Mutating a nanobody against Ligilactobacillus thioredoxin

The target was thioredoxin from Ligilactobacillus: MAKKTNEHAFAEDIKQAPLVVVDFFADWCGPCKMMAPVLEQLERDFSVKGYRGQVKFLSVDVEHHRKLAEDRNVMNLPTLMIFENGVAKEKVVGYRKYGDLKRYLKEKLAEC

The starting binder was this nanobody: EVQLVESGGGLVQAGGSLRLSCVASGIDISKYPMAWYRQPPGNERDWVATIFAVFKQYADSVKGRFTVSRDNAKNTLYLQMNSLEPEDTATYYCWDYKHKIWGQGTLVTVSS

Predicted starting complex, target first:
Amino acid sequence: MAKKTNEHAFAEDIKQAPLVVVDFFADWCGPCKMMAPVLEQLERDFSVKGYRGQVKFLSVDVEHHRKLAEDRNVMNLPTLMIFENGVAKEKVVGYRKYGDLKRYLKEKLAEC
Amino acid sequence: EVQLVESGGGLVQAGGSLRLSCVASGIDISKYPMAWYRQPPGNERDWVATIFAVFKQYADSVKGRFTVSRDNAKNTLYLQMNSLEPEDTATYYCWDYKHKIWGQGTLVTVSS
Repeated sequence: MAKKTNEHAFAEDIKQAPLVVVDFFADWCGPCKMMAPVLEQLERDFSVKGYRGQVKFLSVDVEHHRKLAEDRNVMNLPTLMIFENGVAKEKVVGYRKYGDLKRYLKEKLAEC
Repeated sequence: EVQLVESGGGLVQAGGSLRLSCVASGIDISKYPMAWYRQPPGNERDWVATIFAVFKQYADSVKGRFTVSRDNAKNTLYLQMNSLEPEDTATYYCWDYKHKIWGQGTLVTVSS
């Protein structure tokens, strides 16, 4: 669901919407697995007419993209990096419930 | 040939500390995720902790008490166990996610 990005595409990918959410994860990370369906539902929620084109979801597998995670100082999993208009604004560390993340992302999008 | 050899187990009183080692050969543990599992008497193996690069994950039952680490120069994985409880009694195994190899295990017994 979320587009996989990498070291080469990252700089362009984070500019593809006013709000970009990057999920740093690993397959052996239990909380990451729990958050995956949350992020999939949120991606669907923000694909509807009122939000279309405003929020993009990306993912980075840290096992295969260790340097990208290190360069961005991602030290814990899962971590969501929040980009507003191509600028890194926040990191959300740890599992978050769907309702909390939805409210959070709506607030962030209003700030764009 | 990949080999993992655990050591450092023994008898310790509740509240005590113990450091386990897992010496690896045939694999560079700095490049792959590695884990500790434990098998309580008469039970199945339970996941304890995983380490990859800077990322560490812990089972809820050991968070705050156990620390996984490694010494890349010695190709050795460690598990520092503090505030040990009788329920931590188990045979502890290291696990190589890449080759799916177990070590022989090291027994930890925590007495009241």

Residues were numbered sequentially along each chain, not by an antibody scheme. Every structure and outcome here came from computational prediction, and no binding was measured.

The site on the target included Trp28, Cys29, Gly30 and Pro31, a stretch from Val62 and Glu63 to the helical Arg66, Ala69 and Glu70, and a loop from Val74 to Leu77. The nanobody met it mainly through CDR2, with help from CDR1 and CDR3. Each trial mutated the best design so far, which we will call the parent.

Trial 1. We begin with P33V in CDR1 and V54W in CDR2. The binder's Pro33 had rested against the target's Trp28 and Glu63, and its Val54 against Met75. The paired substitutions were predicted to enhance affinity, and the variant became the parent. Val33 kept the proline's partners, while Trp54 spread across Arg66, Ala69, Glu70 and Met75 and hydrogen-bonded to the backbone of Val74. The binder's Gln57 lost a hydrogen bond to the backbone of Leu77. The broad indole plausibly covered surface that valine could not reach, but this trial could not divide the credit.

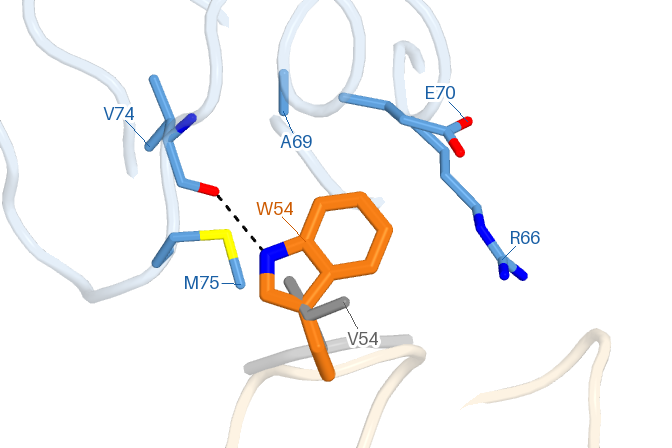
V54W near the target's Arg66, Ala69, Glu70, Val74 and Met75, with the old side chain gray, the new one orange and target residues blue. Only one of the repeated predictions is pictured each time, with dashes for its possible hydrogen bonds; the description keeps to bonds found in a majority of the models.

Trial 2. H99R changed a CDR3 histidine that had no lasting contact with the target. The variant performed better than the parent in the prediction and was carried forward. Arg99 made no lasting contact either. Elsewhere, the binder's Gln57 regained its bond to Leu77, and the backbone of its Ser30 lost one to the target's Arg66. These contacts did not explain the gain.

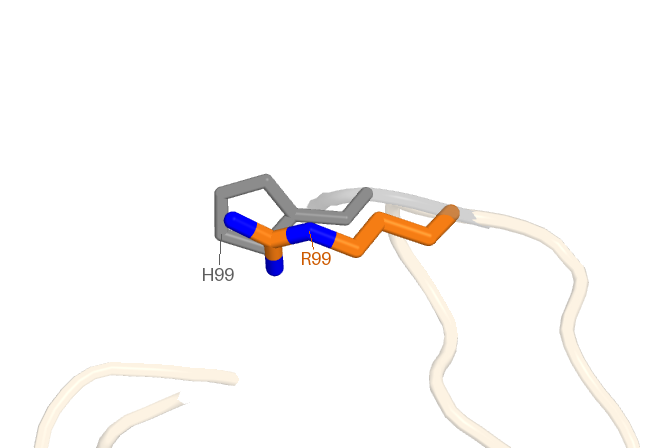
H99R, with no target residue near enough to draw.

Trial 3. W54D replaced the tryptophan that lay across the target's Arg66, Ala69, Glu70 and Met75 and bonded to Val74. Predicted affinity showed a steep decline from the parent. The model could no longer place the binder reliably. Aspartate probably offered too little surface, and it would have brought a negative charge near Glu70.

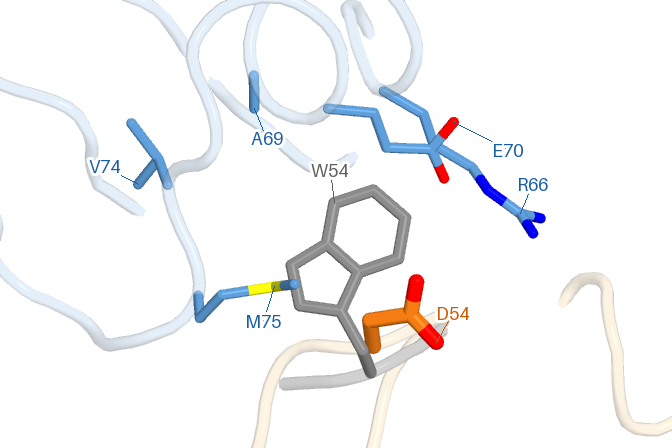
W54D beside the target's Arg66, Ala69, Glu70, Val74 and Met75.

Trial 4. F55T changed the neighboring CDR2 residue, a phenylalanine nestled among the target's Trp28, Val62, Val74, Met75, Asn76 and Leu77. Introducing it sharply lowered predicted affinity, and no dependable complex emerged. A small, polar threonine presumably left this largely hydrophobic pocket unfilled.

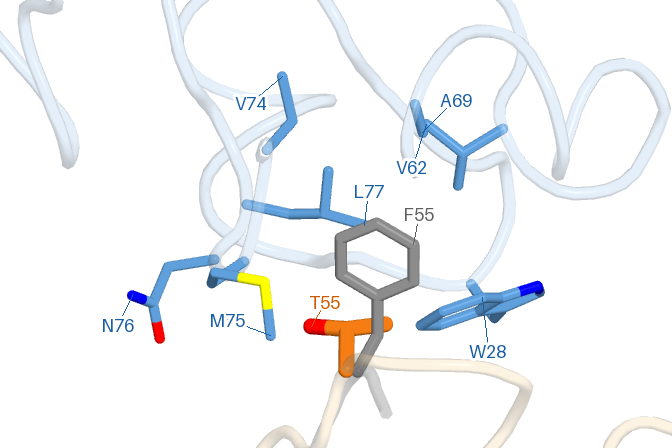
F55T laid onto the parent's pose, among the target's Trp28, Val62, Met75 and Leu77.

Trial 5. V33P restored the starting residue where the binder's valine touched the target's Trp28 and Glu63. For predicted binding, this made the binder inferior to the parent. Proline touched the same residues, so the contacts gave no explanation. The reversal did show that valine was favored on its own account, perhaps for its shape or its effect on the CDR1 backbone.

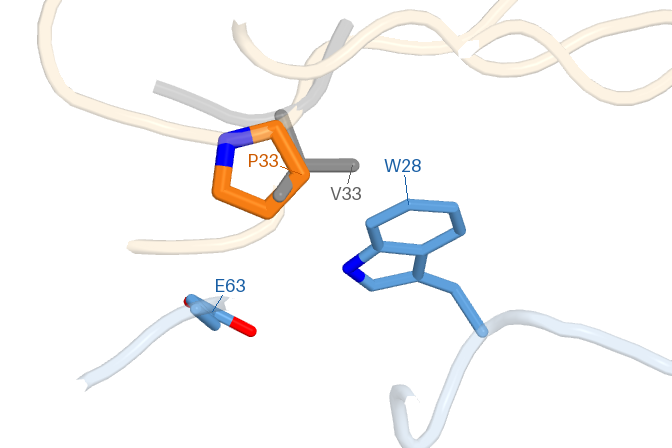
V33P next to the target's Trp28 and Glu63.

Trial 6. F55I put a branched hydrophobic residue in place of the ring that sat between the target's Trp28, Val62 and the loop from Val74 to Leu77. The substitution was predicted to reduce affinity greatly, and the binder's position became uncertain. Hydrophobicity alone seemed insufficient, since isoleucine lacks the reach and flat face of phenylalanine.

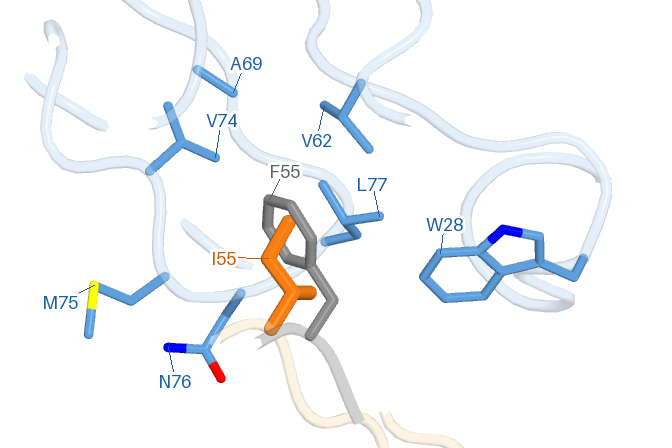
F55I among the target's Trp28, Val62, Met75 and Leu77.

Trial 7. T50L and F55Y came together in CDR2, where Thr50 had touched the target's Trp28 and Phe55 had filled the pocket. The variant performed far worse than the parent in the model. Leu50 still met Trp28, but Tyr55 kept only Trp28, Asn76 and Leu77. The binder's Val33 left Glu63, and its Gln57 left Trp28 and traded its backbone bond from Leu77 to Gly30. The added hydroxyl may have kept the ring from seating, although Leu50 could also have shifted the interface.

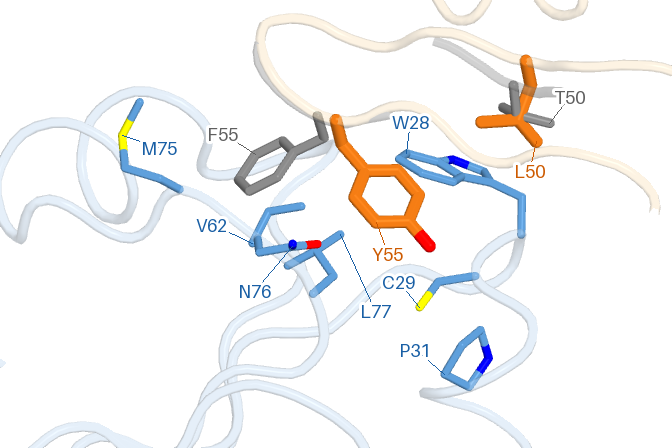
T50L and F55Y with the target's Trp28, Val62, Asn76 and Leu77.

Trial 8. V33Y and F52K replaced the binder's Val33 and its CDR2 residue Phe52, both of which leaned on the target's Trp28 and Glu63. Computed affinity fell far below the parent's, with no trustworthy placement of the binder. Tyrosine may have crowded the site, or lysine may have been a poor substitute for a ring against Trp28. The two effects could not be separated.

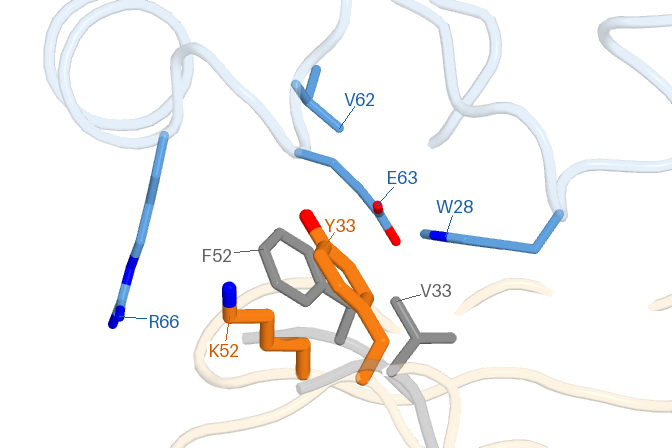
V33Y and F52K near the target's Trp28, Val62, Glu63 and Arg66.

Trial 9. F55H offered a different ring to the pocket that Phe55 occupied beside the target's Val62, Met75 and Leu77. Introducing it lowered predicted affinity severely, and the model settled on no convincing complex. Histidine is aromatic, but it was probably too small and polar for these neighbors.

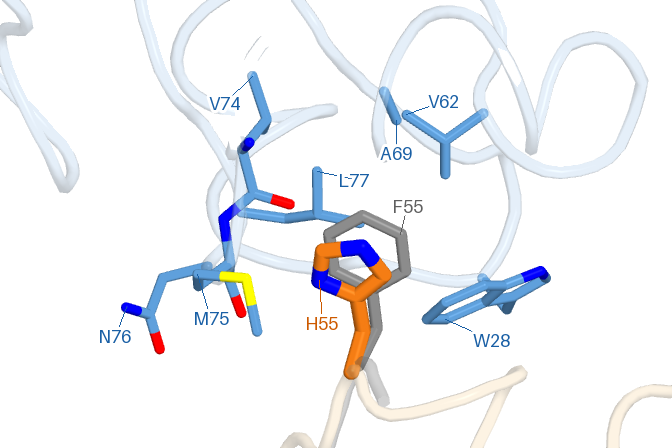
F55H laid onto the parent's pose, among the target's Trp28, Val62, Met75 and Leu77.

Trial 10. F52D changed only the phenylalanine lying against the target's Trp28 and Glu63. This was expected to make the binder far inferior to the parent, and its docking became unreliable. The likely costs were the loss of a ring against Trp28 and a negative charge next to Glu63.

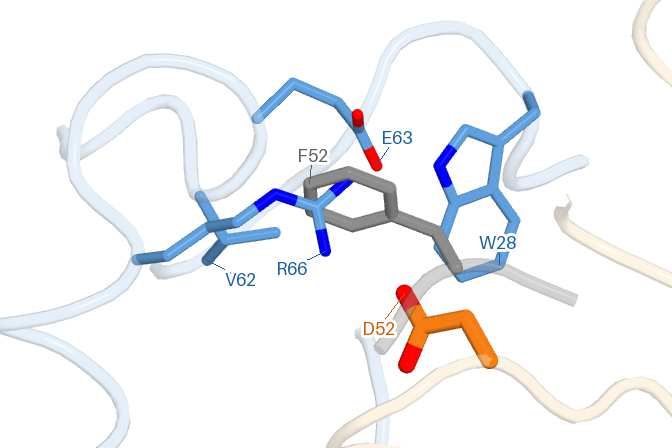
F52D near the target's Trp28, Val62, Glu63 and Arg66.

Trial 11. V33A shortened the valine touching the target's Trp28 and Glu63, while K98R changed a CDR3 lysine with no persistent contact. Together they were predicted to reduce affinity. Ala33 reached only Trp28, and Arg98 stayed out of the interface. The binder's Phe52 picked up Val62 and Arg66, and its Ser30 bonded to Arg66 again, but its Phe55 lost Trp28. Alanine may have left a gap that its neighbors shifted to fill, though neither mutation was tested alone.

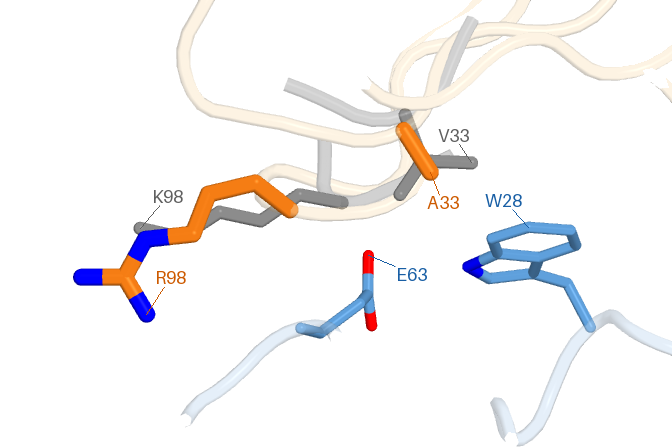
V33A and K98R, with the target's Trp28 and Glu63.

Trial 12. W54F and F55L shrank both the tryptophan over the target's helix and Met75 and the phenylalanine in the adjacent pocket. The variant performed far worse than the parent in the prediction, and no reliable arrangement was found. Phenylalanine lacks the indole's hydrogen-bond donor and leucine offers less surface than a ring, so either could have contributed.

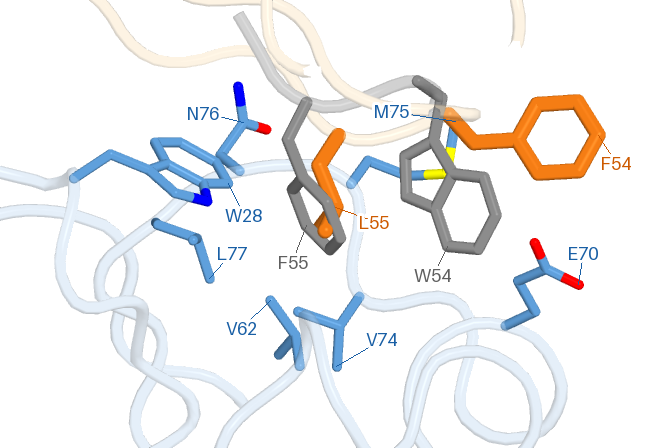
W54F and F55L near the target's Trp28, Val62, Glu70, Val74, Met75 and Leu77.

Trial 13. F55L was then tried alone, replacing the ring that touched the target's Trp28, Val62 and Val74 through Leu77. Predicted affinity again declined steeply from the parent. Leu55 held Val62, Met75 and Leu77 but lost Trp28, Val74 and Asn76, and the binder's Val33 lost Glu63. Leucine apparently filled only part of the pocket. It was costly enough by itself that the previous trial said little about W54F.

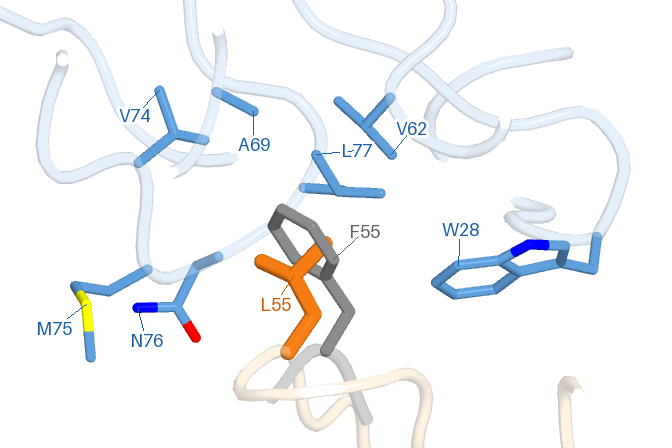
F55L among the target's Trp28, Val62, Val74, Met75, Asn76 and Leu77.

Trial 14. Y97K replaced a CDR3 tyrosine that rested on the target's Trp28. Introducing it raised predicted affinity, and this variant became the parent. Lys97 kept Trp28 and added a salt bridge to Glu63. The binder's Ser30 and Phe52 both engaged Arg66, while its Gln57 lost the bond to Leu77. Lysine probably suited this spot because its hydrocarbon chain could lie along the indole while its charged tip reached the carboxylate.

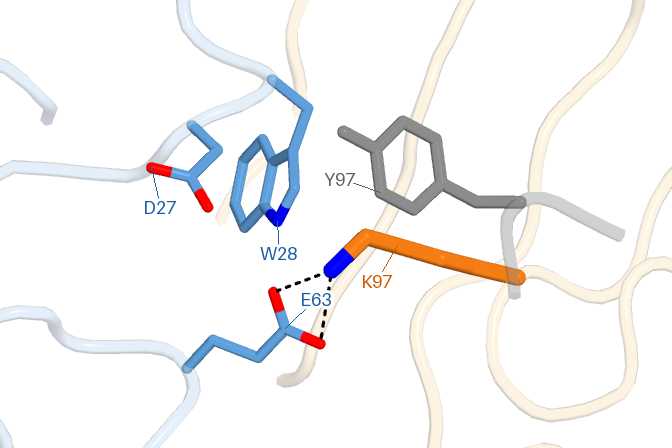
Y97K with the target's Asp27, Trp28 and Glu63.

Trial 15. V33P was repeated on the new parent, whose valine still touched the target's Trp28 and Glu63. It again made the binder inferior in predicted binding. Proline kept both partners, while the binder's Ser30 lost its bond to Arg66 and its Gln57 regained the one to Leu77. The same exchange had accompanied a gain in trial 2, so it hardly explained this loss.

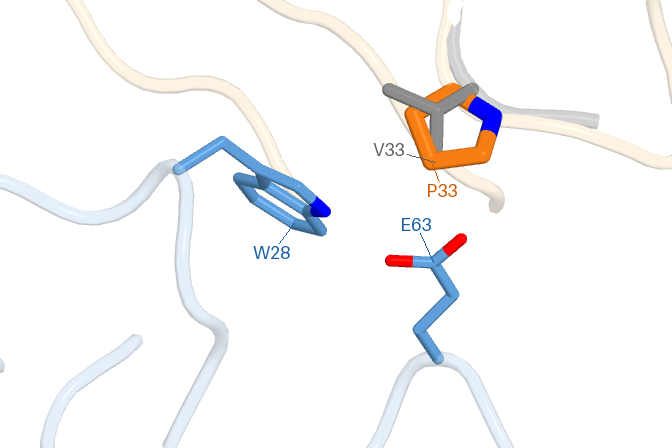
V33P in the Lys97 design, next to the target's Trp28 and Glu63.

Trial 16. F55L was also repeated, with Phe55 still enclosed by the target's Trp28, Val62 and Val74 through Leu77. The substitution was predicted to reduce affinity, though less drastically than before. Leu55 kept all of those partners except Val74, and the binder's Lys97 retained its salt bridge to Glu63 but fitted less closely against it. That bridge may have steadied the complex enough to soften the loss of the ring.

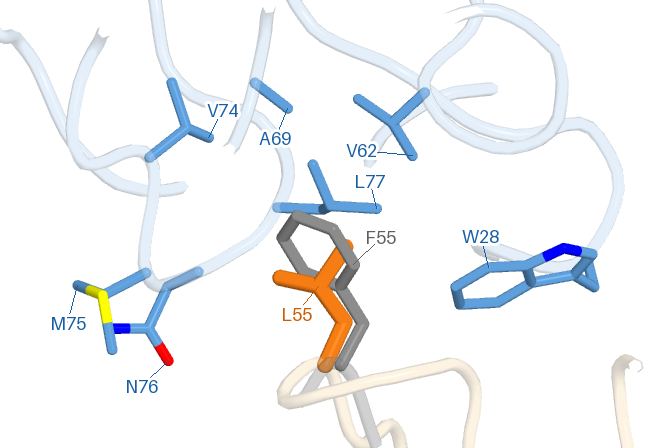
F55L in the Lys97 design, among the target's Trp28, Val62, Val74, Met75 and Leu77.

Trial 17. F52Y and Q57D both changed CDR2. Phe52 had touched the target's Trp28, Glu63 and Arg66, and Gln57 had touched Trp28 and Cys29. The variant performed far worse than the parent in the model. Tyr52 kept its partners and bonded to the backbone of Glu63, while Asp57 left Cys29 and bonded to the backbone of the target's Gly30. The binder's Phe55 lost Trp28, and its Lys97 loosened against Glu63. The new hydrogen bonds apparently did not repay the disturbed packing, and neither mutation could be singled out.

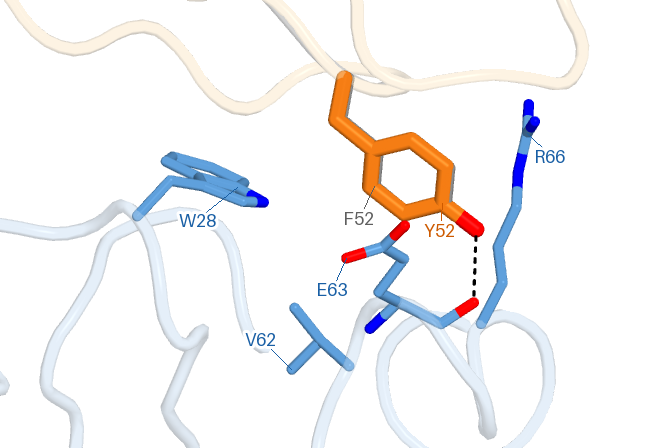
F52Y near the target's Trp28, Val62, Glu63 and Arg66.

Trial 18. F52N put a small neutral amide in place of the ring against the target's Trp28, Glu63 and Arg66. Computed affinity dropped far below the parent's, and the binder could not be positioned with confidence. Since asparagine fared as aspartate had, the missing ring probably mattered even without charge repulsion.

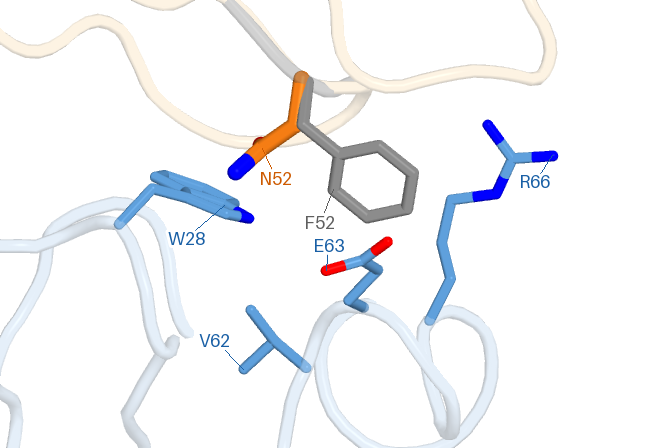
F52N laid onto the parent's pose, near the target's Trp28, Val62, Glu63 and Arg66.

Trial 19. V33A and K97P changed two binder residues that touched the target's Trp28 and Glu63, the lysine also forming the salt bridge. Introducing them sharply lowered predicted affinity. Ala33 kept only Trp28, and Pro97 had no stable contact. The binder's Phe52 moved from Arg66 to Val62, and its Gln57 left Cys29 and bonded to Leu77. Losing the bridge was a likely cost, but the shorter alanine or a proline-distorted CDR3 could have shared the blame.

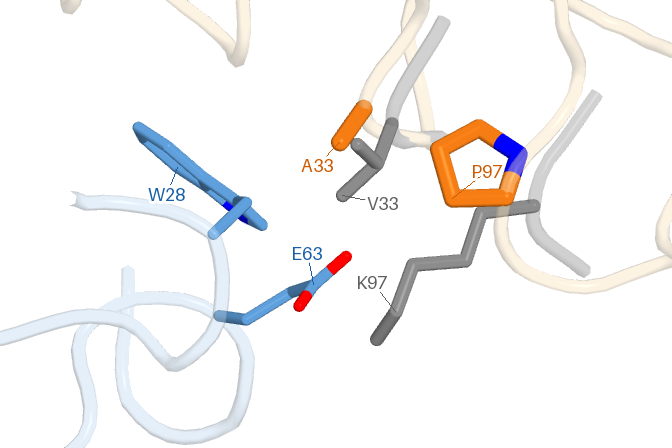
V33A and K97P with the target's Trp28 and Glu63.

The best design overall came from trial 14 and carried P33V, V54W, Y97K and H99R. It was predicted to bind far better than the starting nanobody, with a confidently modelled interface.

Its sequence was: EVQLVESGGGLVQAGGSLRLSCVASGIDISKYVMAWYRQPPGNERDWVATIFAWFKQYADSVKGRFTVSRDNAKNTLYLQMNSLEPEDTATYYCWDKKRKIWGQGTLVTVSS

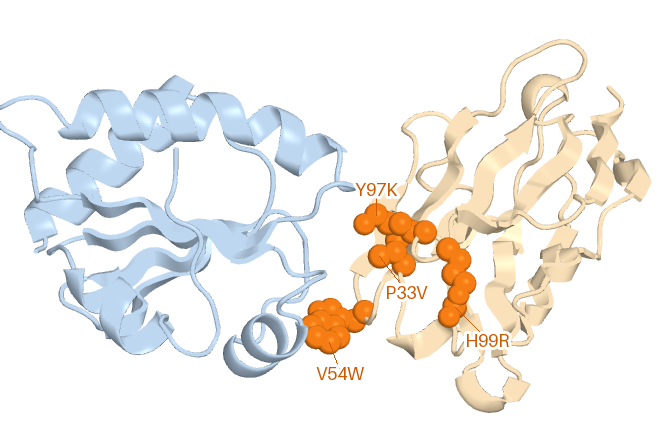
The final complex, with the target pale blue, the binder pale orange and the side chains that differ from the start as orange spheres.

So what did this target want from a binder? The predictions favored large aromatic side chains in CDR2: Phe55 in the hydrophobic pocket by the target's Val62, Met75 and Leu77, Phe52 against Trp28, and Trp54 across the helix and Met75, bonding to the backbone of Val74. They favored valine over proline at binder position 33, and a long, positive lysine at 97 to join Trp28 with Glu63. Arg99 was preferred to histidine for no visible reason.

The predictions disfavored smaller, aliphatic or polar replacements at binder position 55, small polar residues at 52, and aspartate at 54. Tyrosine at 33, 52 or 55, alanine at 33 and proline at 97 fared poorly too, but only in paired mutations. Throughout, the favored designs kept the CDR2 rings well seated and the target's Trp28 surrounded.